Designing a minibinder for a probable nicotinate-nucleotide adenylyltransferase

How can a small protein grip a surface of flexible methionines and other nonpolar side chains, bordered by both positive and negative charges? That is the problem at this site on a probable nicotinate-nucleotide adenylyltransferase from Staphylococcus agnetis. All structures and binding outcomes here are predictions, with no experimental measurements behind them.

The target sequence: MEKIVIYGGQFNPIHSAHEMVATMVNEAIAPDIFYFLPSYKSPLKVHTDIIDVKHRIEMIQCVIKNLGFGTIRYDELERKGDSYTYDTLKIVQEAHPSAKLYFVIGTDQYEQLAQWYKIDMLRSFVTFIVVNRQPKAVINDESIIQVNMPEMAISSTEIRERRKRGQTIHMWVPLNVEHYIMKEDLYG

The starting binder, 88 residues long: EPKKNVTEDDFAGLSDSEMGSSFAEFVDGYLKAAKAKGFTGKERVDLKALAFKLHLEAETAKEPAEKYAKQVKKLQEAIAAVEERRRQ

Modelled complex:
């Protein structure tokens, strides 16, 4: 049975913690396909400086190069509006009807999962992978797969703010992502 | 082969930004070598998390060049410890 992992996010920019999540999930699941699913807008409508889609795509490809696995899905970028995870993953299911689908979320998303559009339908064909950055926390839920990793205080918001303040982003992003950000003068 | 004998001289005379860049390049080289030696994803993630913490400590140190050199050594020691466990 084909196994497909989908990792959604704004990736503005993709950073070292995203790369580490992908590494840990890929090792835990050993999927046949690992999709990065960049969103067009944040579902929470947090005001951010969202750079041109081409740059986000290029930086995700830098991470894919480092990882040695991964493919980008463009479904939400091409839709150019609000996207519900259910709608996108239904498209993936229809493209791969015999596959087992896994969707990667953080603990904060897990705590809000009941509020997701058509969550009961989504749970019928998707297994959630909950990435826990606090390794000693226990999630008592047999319907999900828990993946633990070291706590990392890295966020795209802090990276963008450090760029505006002229502070270094060394180690906050993978080296080739940093080179791309500096070359294209992003977020500064 | 990543540089093994890293000292304060490798950072001396560099700007703060250049020191951070040099540290990041050393880390990248060491972790690539670790991957080539078959370190697991978990081992590499743990080492990368350590490297990030070591960088933050050095970027705010009173004597950053000396601190960066010490932090490279700490990372090398952590890598060597993983190699020793794998050999056993």
């Amino acid at each position: 049975m084909e196994k497909i992992v989908i990792y959604g996010g704004q990736f503005n920019p993709i950073h070292s913690a995203h790369e580490m999540v992908a590494t840990m999930v890929n090792e835990a699941i050993a999927p046949d396909i690992f999709y990065f699913l960049p969103s067009y807008k944040s579902p929470l409508k947090v005001h951010t400086d969202i750079i041109d889609v081409k740059h986000r795509i290029e930086m995700i490809q830098c991470v894919i190069k480092n990882l040695g696995f991964g493919t980008i899905r463009y479904d939400e970028l091409e839709r150019k509006g609000d996207s519900y995870t259910y709608d996108t993953l239904k498209i993936v299911q229809e493209a791969h009807p015999s596959a087992k689908l896994y969707f990667v979320i953080g603990t904060d998303q897990y705590e809000q999962l009941a509020q997701w559009y058509k969550i009961d339908m989504l749970r019928s064909f998707v297994t959630f992978i909950v990435v826990n950055r606090q390794p000693k926390a226990v999630i008592n839920d047999e319907s999900i797969i828990q993946v633990n990793m070291p706590e990392m205080a890295i966020s795209s918001t802090e990276i963008r703010e450090r760029r505006k303040r002229g502070q270094t982003i060394h180690m906050w992003v993978p080296l080739n992502v940093e080179h791309y950000i500096m070359k294209e003068d992003l977020y500064g | 082969e990543p540089k093994k004998n890293v000292t304060e001289d490798d950072f001396a005379g560099l700007s703060d930004s250049e020191m951070g860049s040099s540290f990041a390049e050393f880390v990248d080289g060491y972790l690539k070598a670790a991957k080539a030696k078959g370190f697991t994803g978990k081992e590499r993630v743990d080492l990368k998390a350590l490297a990030f913490k070591l960088h933050l400590e050095a970027e705010t140190a009173k004597e950053p060049a000396e601190k960066y050199a010490k932090q490279v050594k700490k990372l090398q020691e952590a890598i060597a410890a993983v190699e020793e466990r794998r050999r056993q």

The binder meets the target with two helices. The first lies against target H170, M171 and L175. The second runs from target E27, across M20, M24 and P150, to W172 and R162. Each variant is made from, and compared with, the best design so far, called the working design.

Do E25Y and A51I together help or harm binding? They harm it badly, the prediction says. Binder E25, in the first helix, only grazes target L175, and A51, in the second, only grazes target M171. With the larger side chains, the binder has no dependable placement. Crowding is plausible, but either substitution could be responsible.

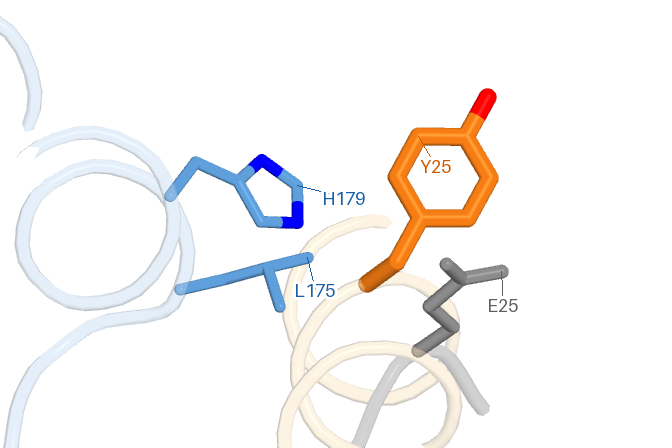
E25Y near target L175 and H179, overlaid on the earlier pose, with the old side chain gray, the new one orange and target residues blue. Dashes in these pictures mark polar contacts in a single prediction; only those that persist from model to model count as bonds in the text.

Does T40R raise, lower or preserve binding? It lowers predicted binding sharply. Binder T40 sits in the loop before the second helix, just brushing target E27. Arginine might seem a natural partner for that glutamate, yet the complex becomes uncertain. So faint an original contact does not explain the loss.

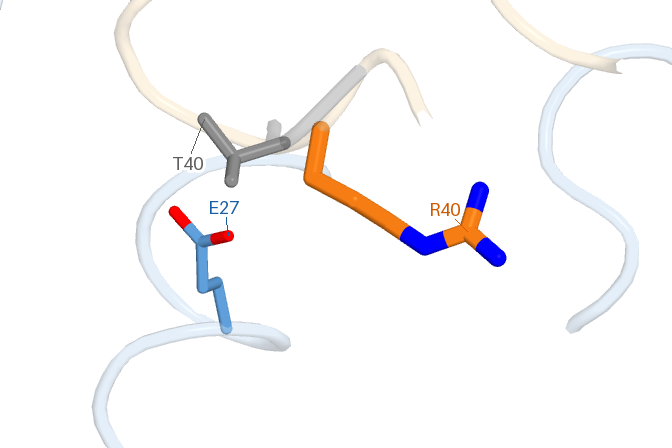
T40R beside target E27, overlaid on the earlier pose.

With K42M, is binding increased, decreased or unchanged? Greatly decreased, as modelled. Binder K42, early in the second helix, rests against target M24 while its backbone hydrogen-bonds to target E27. Methionine could in principle do both, but no reliable arrangement emerges. Perhaps lysine's charge matters near the acidic E27.

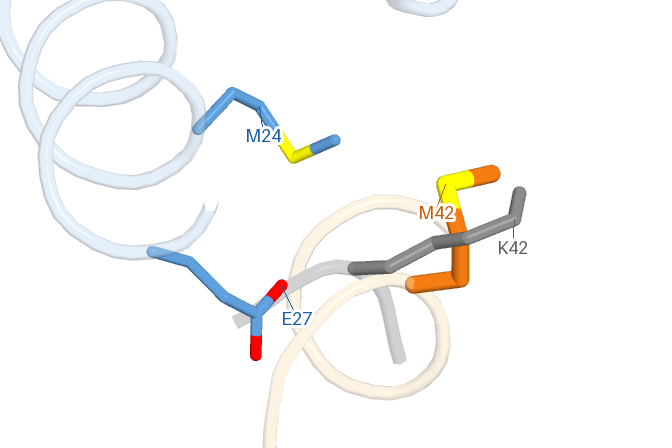
K42M with target M24 and E27, overlaid on the earlier pose.

Would the binder bind better or worse after V45I and F52L? Much worse, according to the prediction. Both sit in the second helix, where V45 nestles among target M20, T23, M24 and P150, and F52 covers target I154, M171 and W172. The replacements remain nonpolar, yet the docking becomes unreliable. Shape probably matters, whether through isoleucine's extra carbon or the loss of the broad aromatic ring.

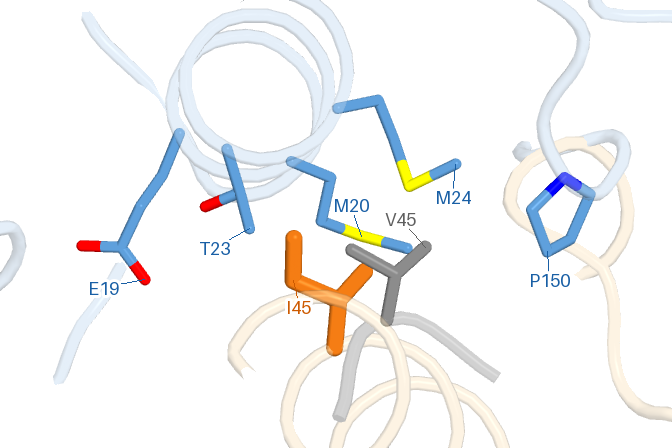
V45I among target E19, M20, T23, M24 and P150, overlaid on the earlier pose.

How is binding affected by V27E with V45I? Very negatively, in the computed ranking. Binder V27, in the first helix, leans on target M171, and glutamate would bring a charge to that greasy contact. V45I again enlarges the side chain facing target M20 and M24. The variant finds no convincing fit, and since V45I has company both times, its own effect is unknown.

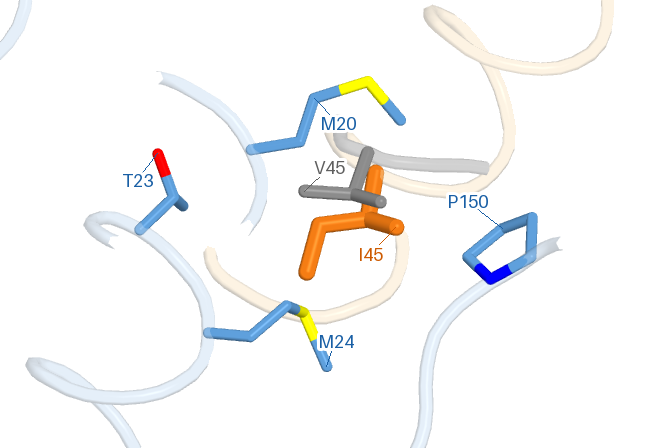
V45I with target M20, T23, M24 and P150, overlaid on the earlier pose.

Suppose K42L is introduced: what happens to binding? It is expected to weaken greatly. Leucine looks suited to target M24, but neither that contact nor the backbone bond to target E27 can be placed with confidence. Two nonpolar replacements now fare alike, suggesting that lysine supplies more than a hydrocarbon stem.

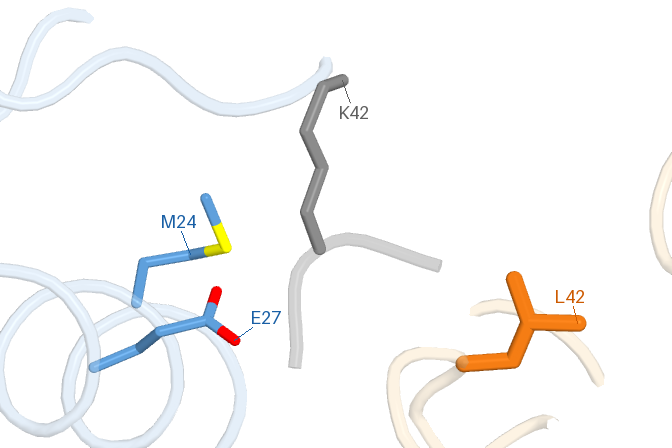
K42L with target M24 and E27, overlaid on the earlier pose.

Do S17G and G41Q help or harm? They probably harm predicted binding, though this is not certain. In the first helix, G17 keeps the backbone hydrogen bond that serine makes to target H170. At the start of the second, Q41 lies against target T23 and E27, but the backbone bonds from binder positions 41 and 42 to E27 disappear. Binder V45 also loses target T23, while A49 gains target M152. Glycine at 41 may allow a closer approach, although S17G could contribute too.

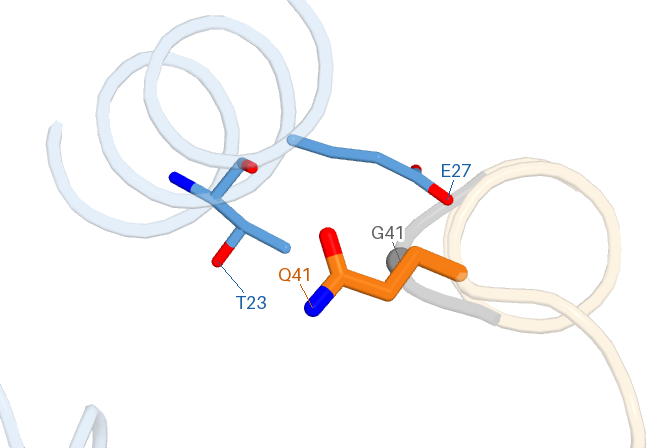
G41Q beside target T23 and E27.

Does A51V raise, lower or preserve binding? It lowers it steeply in the prediction. Binder A51 hardly reaches target M171, yet valine leaves the binder without a trustworthy position. Together with the earlier isoleucine variant, this suggests little room here, or a helix that prefers alanine to side chains that branch near the backbone.

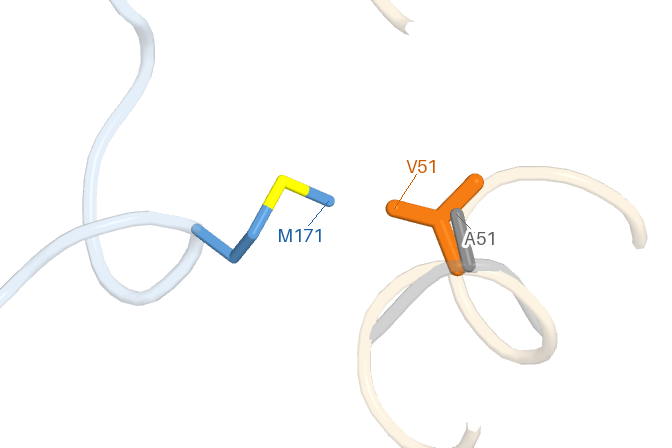
A51V near target M171, overlaid on the earlier pose.

Is binding increased, decreased or unchanged by K48E? Predicted binding is greatly decreased. Binder K48, in the second helix, lays its stem against target M20 and forms a salt bridge with target E19. Glutamate would turn that attraction into repulsion, a likely reason that no clear binding arrangement remains.

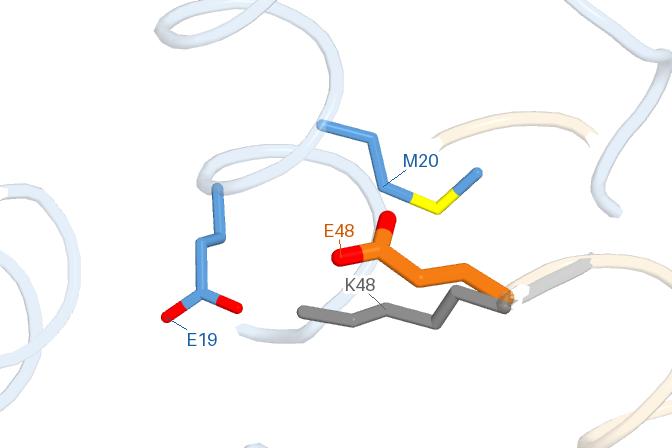
K48E with target E19 and M20, overlaid on the earlier pose.

Would binding be better or worse after K62E? Far better, as predicted, and this variant becomes the working design. Position 62 lies in a binder loop, where neither lysine nor glutamate touches the target steadily. The gains appear elsewhere: binder S17 adds a hydrogen bond to target H170, F23 settles against target M171, and E59 hydrogen-bonds to target T168. The charge reversal may steady the binder or improve long-range attraction, but the contacts do not reveal the cause.

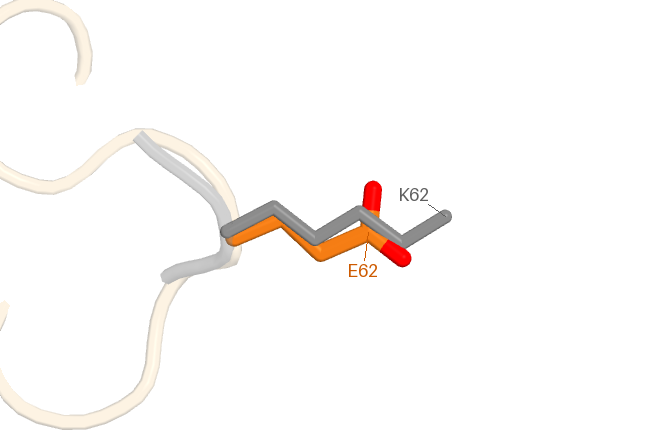
K62E, with no target residue close enough to be drawn.

How do D46E and E59R affect binding? Hardly at all, by the prediction, so neither is kept. Both lie in the second helix. Position 46 skims target P150 with either acid. R59 gives up glutamate's salt bridge to target R162 and hydrogen bond to target T168, placing like charges close together, and binder F23 loses target M171. The contacts look poorer and do not explain the even result, but the salt bridge appears dispensable in this variant.

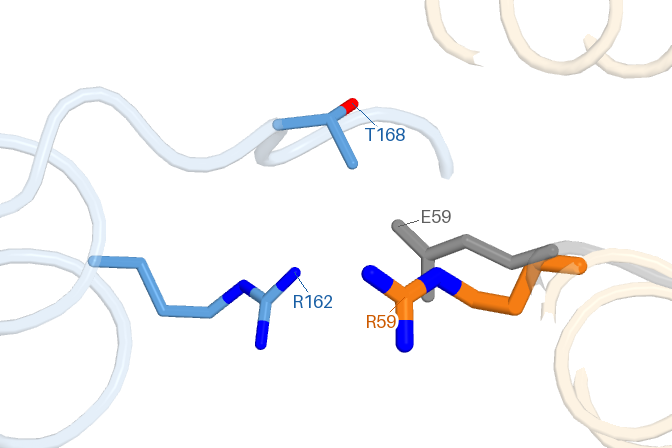
E59R with target R162 and T168.

Suppose S17D and E25L are introduced: what then? Predicted binding improves, and both join K62E in the working design. Binder D17 retains serine's hydrogen bonding to target H170, including the backbone bond, and now also touches target T168. Binder E25 has come to rest against target L175, whereas L25 only brushes it. The added contact makes aspartate an appealing explanation, but leucine could help by favoring the helix, and neither is tested alone.

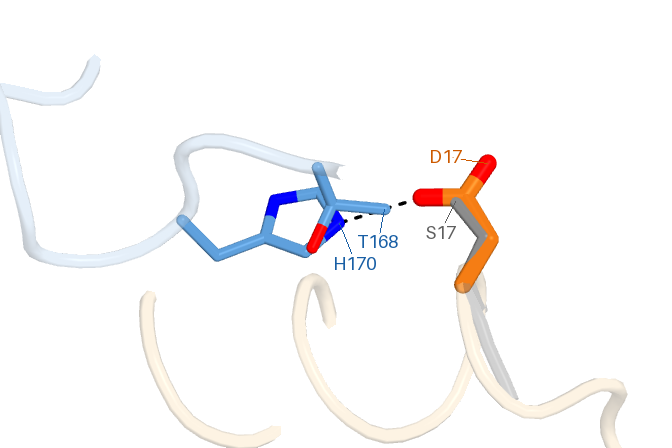
S17D with target T168 and H170.

Does S21A help or harm? Neither, really: predicted binding is about the same, and serine stays. In the working design, this first-helix residue makes only glancing contact with target H170, as does alanine. Binder A49 gains a contact with target M152 without evident benefit. The serine hydroxyl seems to contribute little.

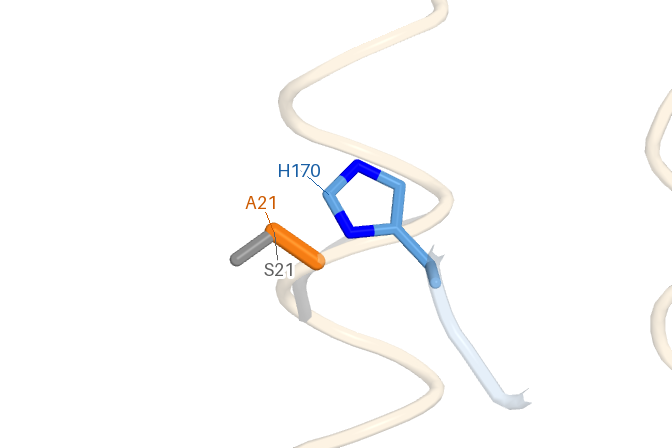
S21A near target H170.

Do A24S and D28R raise, lower or preserve binding? They lower modelled binding substantially. Along the first helix, A24 sits against target M171 and D28 against target L175. Serine puts a hydroxyl at a nonpolar contact, while arginine adds length and reverses a charge. Either might explain why the binder can no longer be placed reliably.

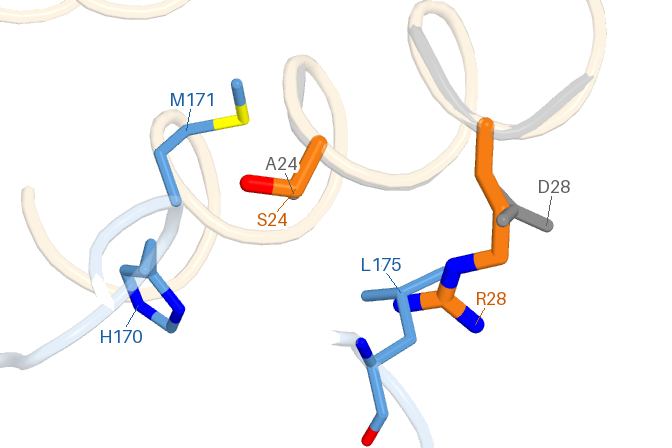
A24S and D28R with target H170, M171 and L175, overlaid on the earlier pose.

After F23Y, is binding increased, decreased or unchanged? Sharply decreased, in the prediction. Binder F23, in the first helix, presses its ring against target M171. Tyrosine adds only a hydroxyl, yet the complex loses its well-defined arrangement. There may be no room for a larger ring system, or no partner for a polar group.

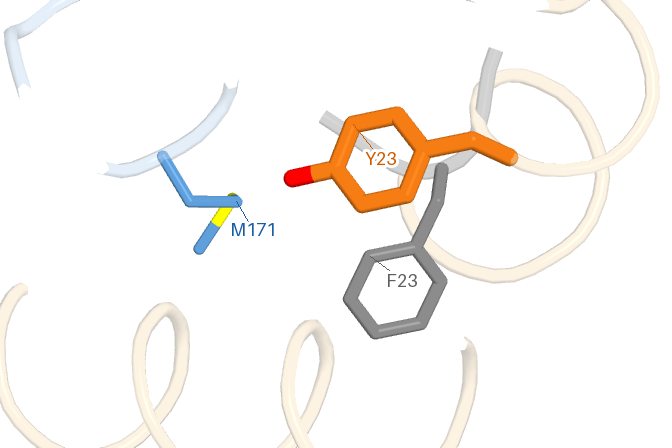
F23Y beside target M171, overlaid on the earlier pose.

Would the binder do better or worse with F23W and L56F? Its predicted binding is far worse. F23 touches target M171 and L56, in the second helix, touches target W172, but neither replacement keeps a steady contact. The binder shifts, separating D17 from target T168 and A24 from target M171, and breaking a hydrogen bond from binder H55 to the backbone of target H170. Excess bulk fits both this result and F23Y, though the share due to L56F is unknown.

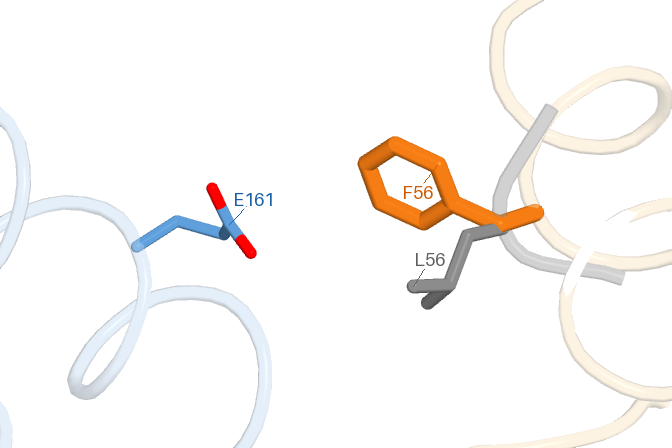
L56F near target E161, with the earlier binder overlaid on the new pose.

How is binding affected by V45A with E59K? Very negatively, the prediction says, with no credible docking left. Alanine would withdraw much of binder V45's contact with target M20, T23, M24 and P150. Lysine would end binder E59's salt bridge to target R162 and disturb its bond to target T168. Since an earlier variant tolerates a positive charge at 59, V45A is the stronger suspect, though it is not isolated.

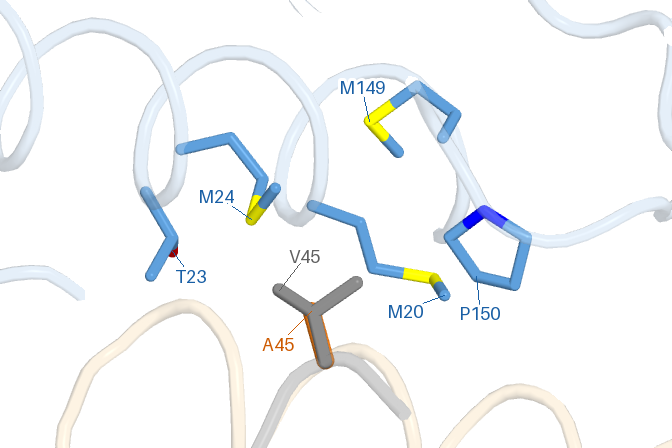
V45A among target M20, T23, M24, M149 and P150, overlaid on the earlier pose.

Suppose H55F is introduced: what happens to binding? It is expected to weaken severely. Binder H55, in the second helix, lies against target H170 and M171 and hydrogen-bonds to the backbone of H170. Phenylalanine offers a ring but cannot make that bond, which may be why the binder's placement becomes doubtful.

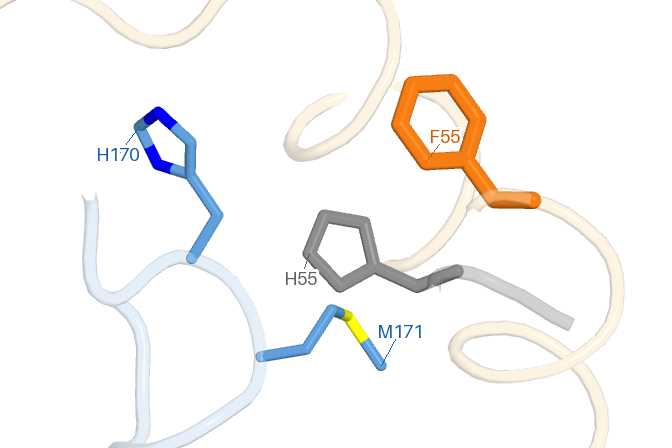
H55F with target H170 and M171, overlaid on the earlier pose.

The best design overall carries K62E, S17D and E25L. Its predicted binding is far better than the starting binder's, and its interface is modelled with confidence.

The final sequence: EPKKNVTEDDFAGLSDDEMGSSFALFVDGYLKAAKAKGFTGKERVDLKALAFKLHLEAETAEEPAEKYAKQVKKLQEAIAAVEERRRQ

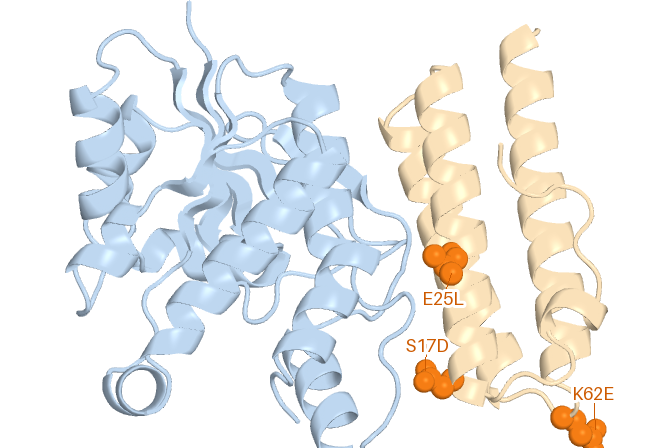
The whole final complex, with the target pale blue, the binder pale orange and the side chains that differ from the start as orange spheres.

What does this target want from a binder? The predictions favor a closely fitted nonpolar center: binder F23, A24, V27 and F52 around target M171, F52 and L56 against target W172, and V45 among target M20, T23, M24 and P150. Apart from F23, the evidence for these comes from contacts and paired substitutions. Beside them, position 51 favors a small alanine.

Around that center, the predictions favor specific polar partners: binder K48 for target E19, a hydrogen-bonding H55 for the backbone of target H170, and G41 and K42 with their backbones close to target E27. They also favor D17, by target T168 and H170, together with L25, and glutamate at 62 although it makes no steady contact. Positions 21, 46 and 59 look more forgiving. The changes to avoid, on this computed evidence, are larger side chains at 23 and 51, arginine at 40, an acid at 48, and nonpolar replacements at 42 and 55.